User: How can a small helical binder grip a surface where exposed nonpolar patches lie among charged side chains and open backbone groups? The target is bacterial glutamate racemase, and the binder has 66 residues.

Target: MQNVCSAKIAILCWEEGQIPRGLMQLEALVGNSTNPASYFFPVRFCRIKGTNIETVLENPSENVLKNMIEESKKLIGEGIEVVTTSCGFNAIFQRELSAALPVPVFTSSLLQLPFVNSFLAPGKSTAVITAKKRALKGEHLRAVGITPEMRVEIFGMEDSPEWNKIFTRPDEFFDMDLVAKEVVATAVKAVREYPEIGAFVLECTDLPPFSKAIREAVKLPVFDFITMMCYAARSVGIRTDCSAL

Starting binder: EIDRFLKKARKYLEAGDEQLLVVFVIRAVQNYKRYGKREEVKKIVDEGLAKYPDNKEIQKLSAQIN

Here is the predicted structure of the unmutated complex.
């Protein structure tokens, strides 16, 4: 019997050859969005033509949106029940993708923010760690339902020298130990500056491999791409290791 | 996707890019138990080790699959 991909969830990914070398190193870590080992269930990966740092982060491209819609319709015709994306900056397209597609669409880990805001104690805020704060605009936040009344504090990794190499020297590899320290240090600094932080949401889908270290350092819950994927998977009947049957 | 990891690993083995070879061999070794292709993964690991016998990451990966 010839196996056809039985995945119910698709991840829309960047075009091959457009990924900085440091991010390629992170893709080998368990927990990374594009690593199949991050999931206890099958996932369909789809590379979207025209996707790169410029067209996804810096200047969101309508051509990229068109390509995501076209490929998602093909995937849905093949049995996909949920569409997700491997870059949290696709949040800006949340409403357009949801309107165009007949299945739930989870463009970004940021979709978890209104939900997290709803269960924190009054006066608590949510910290977002993002790949690049300067590229994450109010339009992205509004697209996933963030209102001005929600207390959200945003921290960018671009101020961390080793991480920033993905923007300034994309052909260089990370010192992986240094990047791990930079991610944790960003979270620790956030709590120090804003003691009312009650939870973290990691915008970047390359950050979940560091979630345990963040949680241990700040003693706060961490929501990331993997928490969103498990949530989506349960909604369409996929068992996860968080299932208690 | 394991086919993609194997194709990339072979590309970087042939190009002499030791660091990217290691990345894609790691990804292949992480996934063969669930998605198959054990013999193909073993082959690329063995070829990688032959080309880079002192690479400690490839040595570890060889031990995992054998």
């Amino acid at each position: 019997m010839q196996n056809v991909c039985s995945a119910k969830i698709a991840i829309l990914c960047w075009e091959e050859g457009q990924i900085p070398r440091g991010l390629m190193q992170l893709e080998a870590l368990v927990g990374n969005s594009t690593n199949p080992a991050s999931y206890f269930f099958p996932v369909r990966f789809c590379r979207i033509k025209g996707t790169n740092i410029e067209t996804v982060l810096e200047n969101p491209s309508e051509n990229v949106l068109k390509n995501m819609i076209e490929e998602s319709k093909k995937l849905i015709g093949e049995g996909i029940e949920v569409v997700t994306t491997s870059c949290g900056f696709n949040a800006i397209f949340q409403r357009e993708l949801s309107a165009a597609l007949p299945v739930p669409v989870f463009t970004s880990s940021l979709l978890q923010l209104p939900f997290v805001n709803s269960f924190l104690a009054p006066g608590k805020s949510t910290a977002v760690i993002t790949a690049k704060k300067r590229a994450l605009k109010g339009e992205h936040l509004r697209a996933v339902g963030i209102t001005p009344e929600m207390r959200v504090e945003i921290f960018g990794m671009e101020d961390s020298p080793e991480w920033n190499k993905i923007f300034t020297r994309p052909d260089e590899f990370f010192d992986m130990d240094l990047v791990a320290k930079e991610v944790v240090a960003t979270a620790v600094k956030a709590v120090r500056e804003y003691p009312e932080i009650g939870a973290f949401v990691l915008e970047c889908t390359d950050l979940p491999p560091f979630s345990k270290a963040i949680r241990e350092a700040v003693k706060l819950p961490v929501f990331d791409f993997i928490t969103m994927m498990c949530y989506a998977a349960r909604s369409v009947g996929i068992r996860t290791d968080c299932s208690a049957l | 996707e394991i086919d993609r990891f194997l194709k990339k690993a072979r590309k970087y083995l042939e190009a002499g890019d030791e660091q990217l070879l290691v990345v894609f061999v790691i990804r292949a070794v992480q996934n063969y138990k669930r998605y198959g292709k054990r013999e193909e993964v073993k082959k690329i690991v063995d070829e990688g080790l032959a080309k880079y016998p002192d690479n400690k990451e490839i040595q570890k990966l060889s031990a995992q699959i054998n």

Advisor: It has to cover the nonpolar patches while giving any polar groups it buries a partner. All structures and binding effects here are computed; no binder has been made or tested. Each candidate is compared with the incumbent, the best design so far.

User: What does R4K do in the binder's first helix?

Advisor: R4K leaves predicted affinity about the same. Arginine pairs with target E16 but sits near target R47, a like charge; lysine keeps no steady contact. Losing an attraction and a repulsion together may even out.

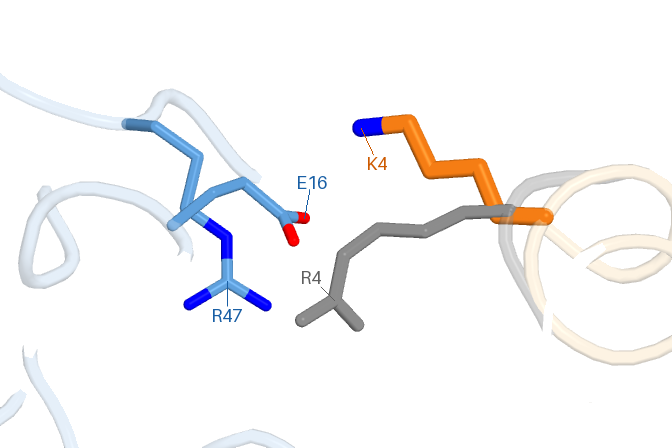
R4K near target E16 and R47, with the old side chain gray, the new one orange and target residues blue. Each close-up shows one of several predicted models, with close polar atoms joined by dashes; the description keeps to bonds found in a majority of the models.

User: And F5L, next door?

Advisor: F5L is predicted to impair binding. Phenylalanine rests against target P36, and the leucine candidate cannot be placed reliably. Being nonpolar is apparently not enough here.

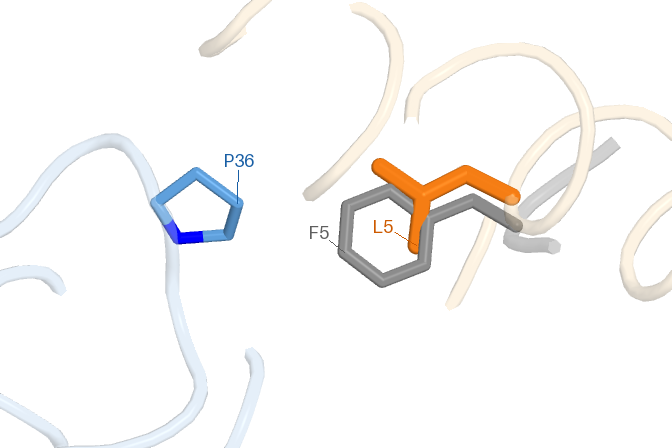
F5L with target P36.

User: What about F24M in the second helix?

Advisor: F24M is neutral in the prediction. The ring lies against target M24, which methionine only grazes, so that contact may contribute little.

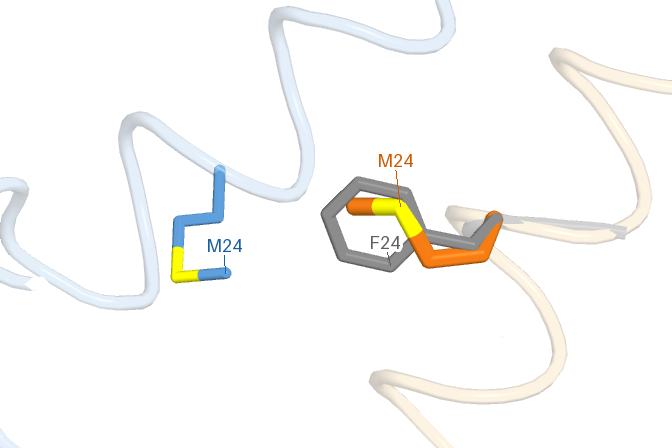
F24M with target M24.

User: Suppose E1T and F5N come together?

Advisor: The pair is predicted to destabilize the complex severely. Binder E1, in the opening loop, lies against target P36 and F45 and forms a salt bridge with target R47, while F5 covers the same proline. Short polar replacements plausibly serve neither role, but their position is uncertain and their effects cannot be separated.

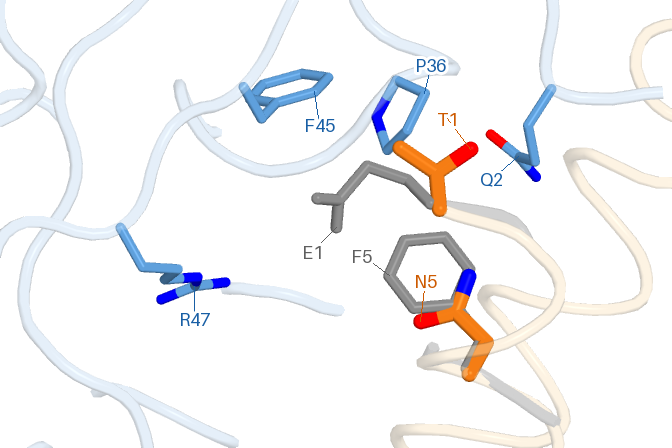
E1T and F5N with target Q2, P36, F45 and R47.

User: And I26T with Q30E?

Advisor: This candidate comes out behind in the prediction. In the second helix, I26 touches target A28, and Q30 hydrogen-bonds to that residue's backbone and to target N35. No dependable arrangement emerges afterward. Threonine offers less nonpolar surface and glutamate lacks the amide's hydrogen-bond donor, so either could be responsible.

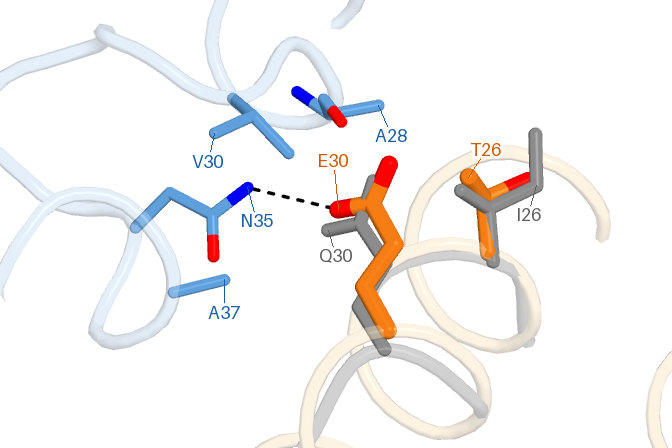
I26T and Q30E with target A28, V30, N35 and A37.

User: What happens when R4E reverses a charge?

Advisor: Predicted affinity holds steady with R4E. The salt bridge switches from target E16 to target R47, and binder R34 gains backbone hydrogen bonds to target F40 and F41. However, binder K8 now sits near the target's positive R47, perhaps offsetting the gains.

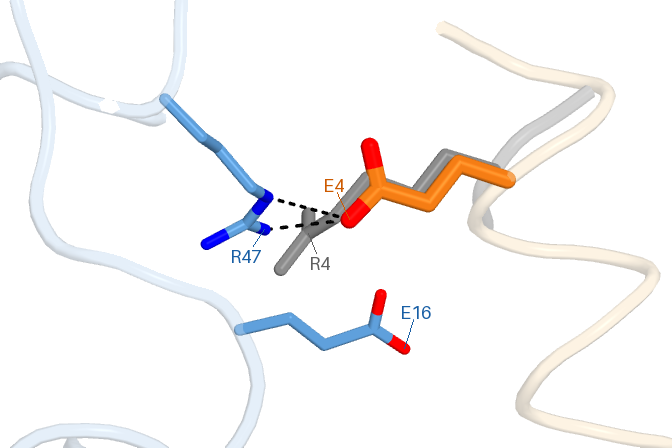
R4E with target E16 and R47.

User: And the opposite reversal, E1K?

Advisor: E1K is predicted to diminish binding. Lysine replaces the acid paired with target R47, so repulsion is a reasonable inference, though the new contacts are unresolved. The starting design remains the incumbent.

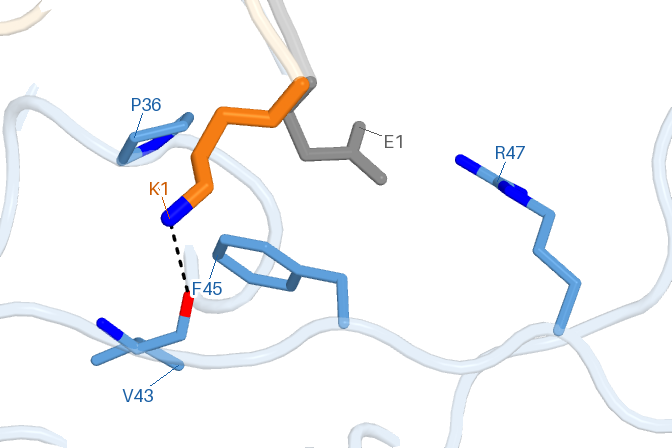
E1K with target P36, V43, F45 and R47.

User: What does R27K do in the second helix?

Advisor: R27K is predicted to improve binding and joins the incumbent. Lysine keeps arginine's salt bridge with target E27 and its packing against target E27 and A28. It gives up a hydrogen bond to the backbone of target T34 but reaches target N35, while binder L20 settles against target R21. The slimmer cation may fit better.

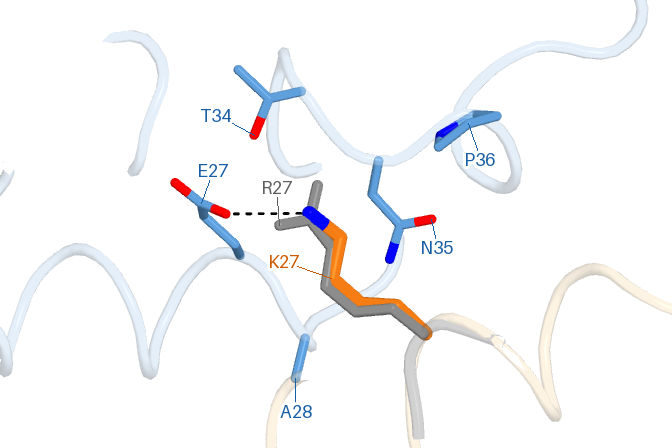
R27K with target E27, A28, T34, N35 and P36.

User: On that background, what about F5M?

Advisor: Predicted affinity increases with F5M, which is carried forward. Methionine covers target P36 as phenylalanine does. Binder V23 adds contact with target F173, binder F24 shifts from target M24 to E27, and binder K27 bonds to the target's T34 backbone. A flexible, unbranched chain may follow the proline more easily than a rigid ring or forked leucine.

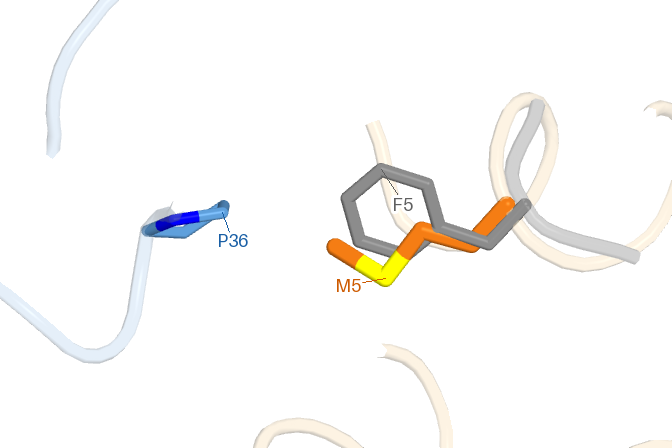
F5M with target P36.

User: And R4Y together with K8R?

Advisor: The pair is predicted to stabilize the complex and becomes part of the incumbent. Tyrosine trades the salt bridge to target E16 for packing against target E16 and R47, without the repulsion. Binder position 8 changes its acidic partner from target E16 to E27, and binder F24 returns to target M24. Either substitution, or both, could supply the gain.

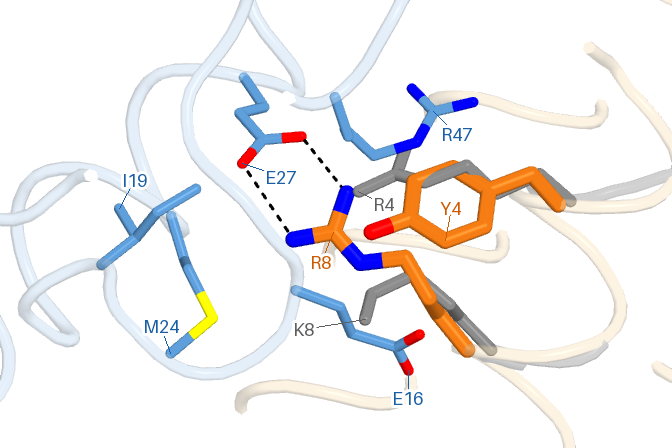
R4Y and K8R with target E16, I19, M24, E27 and R47.

User: What does N31L do in the second helix?

Advisor: Predicted affinity decreases sharply with N31L. Leucine still touches target P36 and A37 but cannot make asparagine's hydrogen bonds to target N35 and the A37 backbone. Binder E1 and Y4 also lose target R47, and binder R8 swings from target E27 to E16. The amide probably helps position the whole binder.

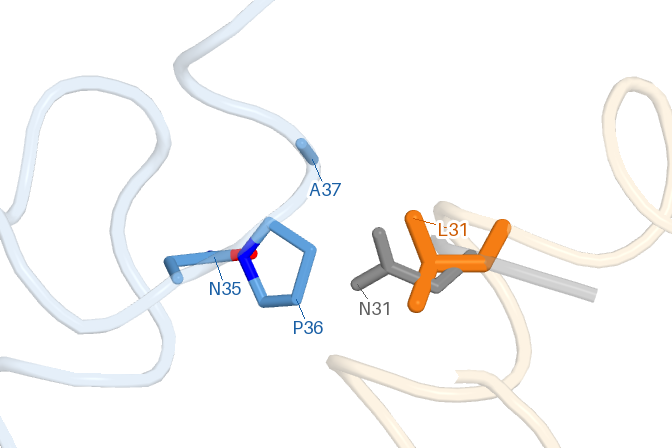
N31L with target N35, P36 and A37.

User: How about K27L with Q30N?

Advisor: Together they come out far behind in the prediction. Leucine keeps packing but loses the salt bridge to target E27 and the bond to the target's T34 backbone. Asparagine, shorter than glutamine, misses target A28 and N35 and merely brushes A37. Both losses could matter.

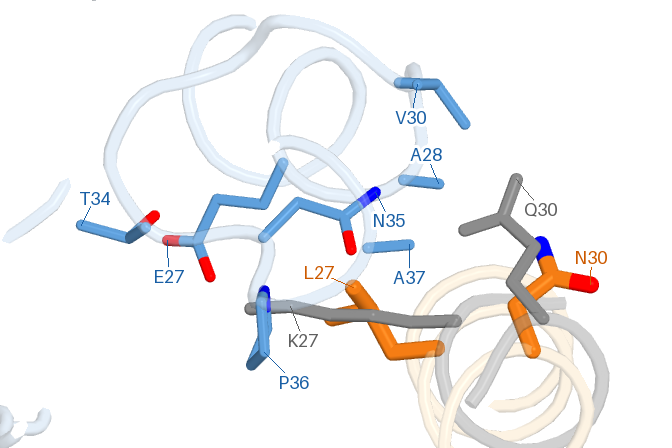
K27L and Q30N with target E27, A28, V30, T34, N35, P36 and A37.

User: And R34T, farther along that helix?

Advisor: R34T makes no appreciable difference to predicted binding. Arginine bonds to the backbone of target Y39 and leans on target F40, whereas threonine has no lasting partner. Those contacts appear dispensable, and the incumbent keeps R34.

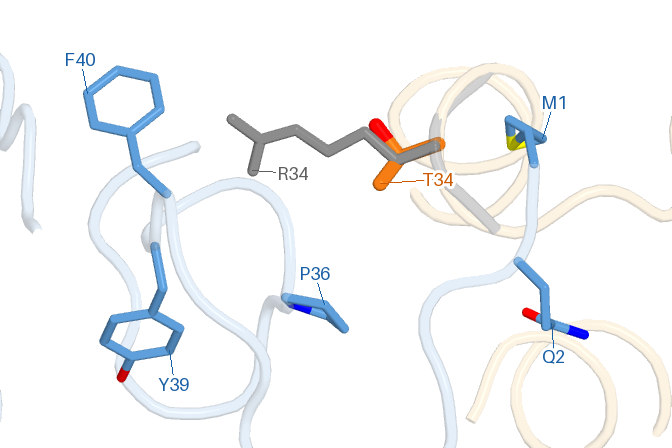
R34T with target M1, Q2, P36, Y39 and F40.

User: What about K11R in the first helix?

Advisor: K11R comes out level in the prediction and is not retained. Lysine scarcely reaches target E16, while arginine forms a salt bridge with it. If that pair is exposed, water may compete away its benefit.

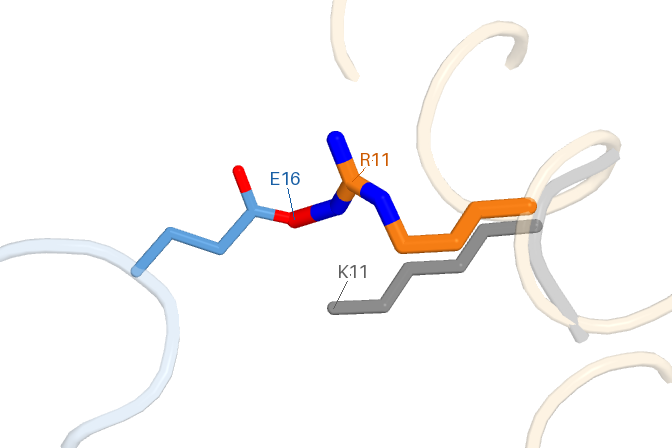
K11R with target E16.

User: What if N31L is combined with R34K?

Advisor: The combination is predicted to impair binding greatly. Leucine again forfeits the hydrogen bonds to target N35 and A37, while lysine bonds to the backbone of target F40 instead of Y39. N31L alone causes a large predicted loss, so R34K evidently does not rescue it.

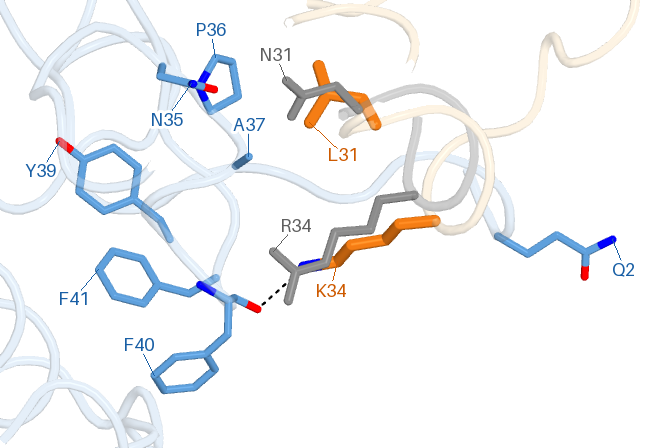
N31L and R34K with target Q2, N35, P36, A37, Y39, F40 and F41.

User: And K27L alone?

Advisor: K27L is predicted to diminish binding. Leucine lies against target E27, A28 and N35, but the salt bridge and the bond to target T34 disappear, suggesting that packing cannot replace the charged tip. The drop is smaller than with Q30N included, which implicates that substitution too.

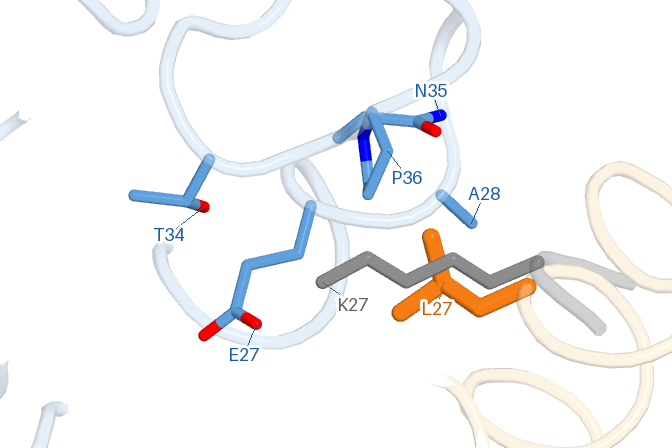
K27L with target E27, A28, T34, N35 and P36.

User: What about L20I with Q30A?

Advisor: This pair is predicted to destabilize the complex substantially. In the second helix, isoleucine keeps leucine's contacts with target R21, M24 and F173, while alanine loses glutamine's hydrogen bonds to target A28 and N35. That makes Q30A the likelier cause, though neither substitution is isolated.

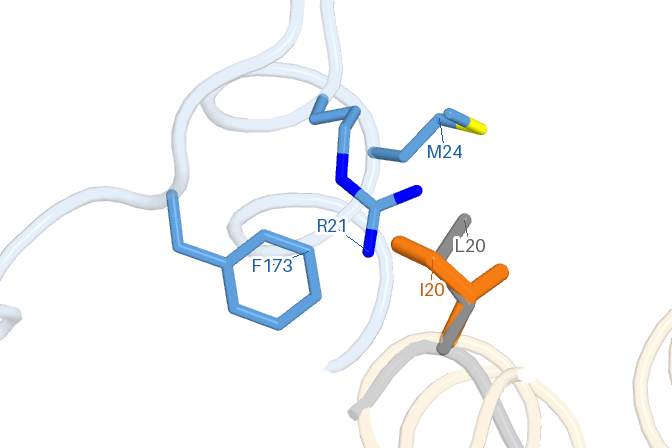
L20I with target R21, M24 and F173.

User: Which design is best overall, and what does this target want?

Advisor: The incumbent carrying R4Y, F5M, K8R and R27K is best, far ahead of the start in the prediction, with a confidently modelled interface.

Final binder: EIDYMLKRARKYLEAGDEQLLVVFVIKAVQNYKRYGKREEVKKIVDEGLAKYPDNKEIQKLSAQIN

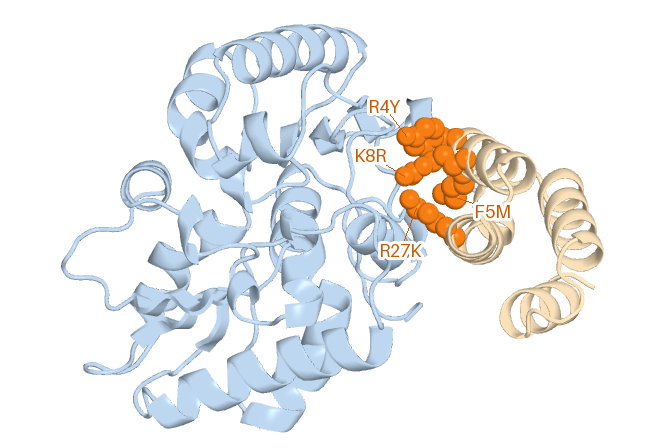
The final complex, with the target pale blue, the binder pale orange and side chains that differ from the start as orange spheres.

The predictions favor a polar core on the binder's second helix: lysine at 27 to pair with target E27, and the amides Q30 and N31 to hydrogen-bond with target N35 and nearby backbone. Near the binder's N-terminus, they favor an acid at 1 facing target R47, methionine at 5 over target P36, and Y4 with R8 as a pair. Binder L20, V23 and I26 provide nonpolar cover around target M24, F173 and A28, though their individual worth is untested. Binder positions 11, 24 and 34 tolerate the single substitutions tried.

The predictions argue against lysine at binder position 1, leucine at 5, 27 or 31, and probably a shorter side chain at 30. Above all, they favor keeping the hydrogen bonds and charge pairing around target E27 and N35 over exchanging them for nonpolar contact.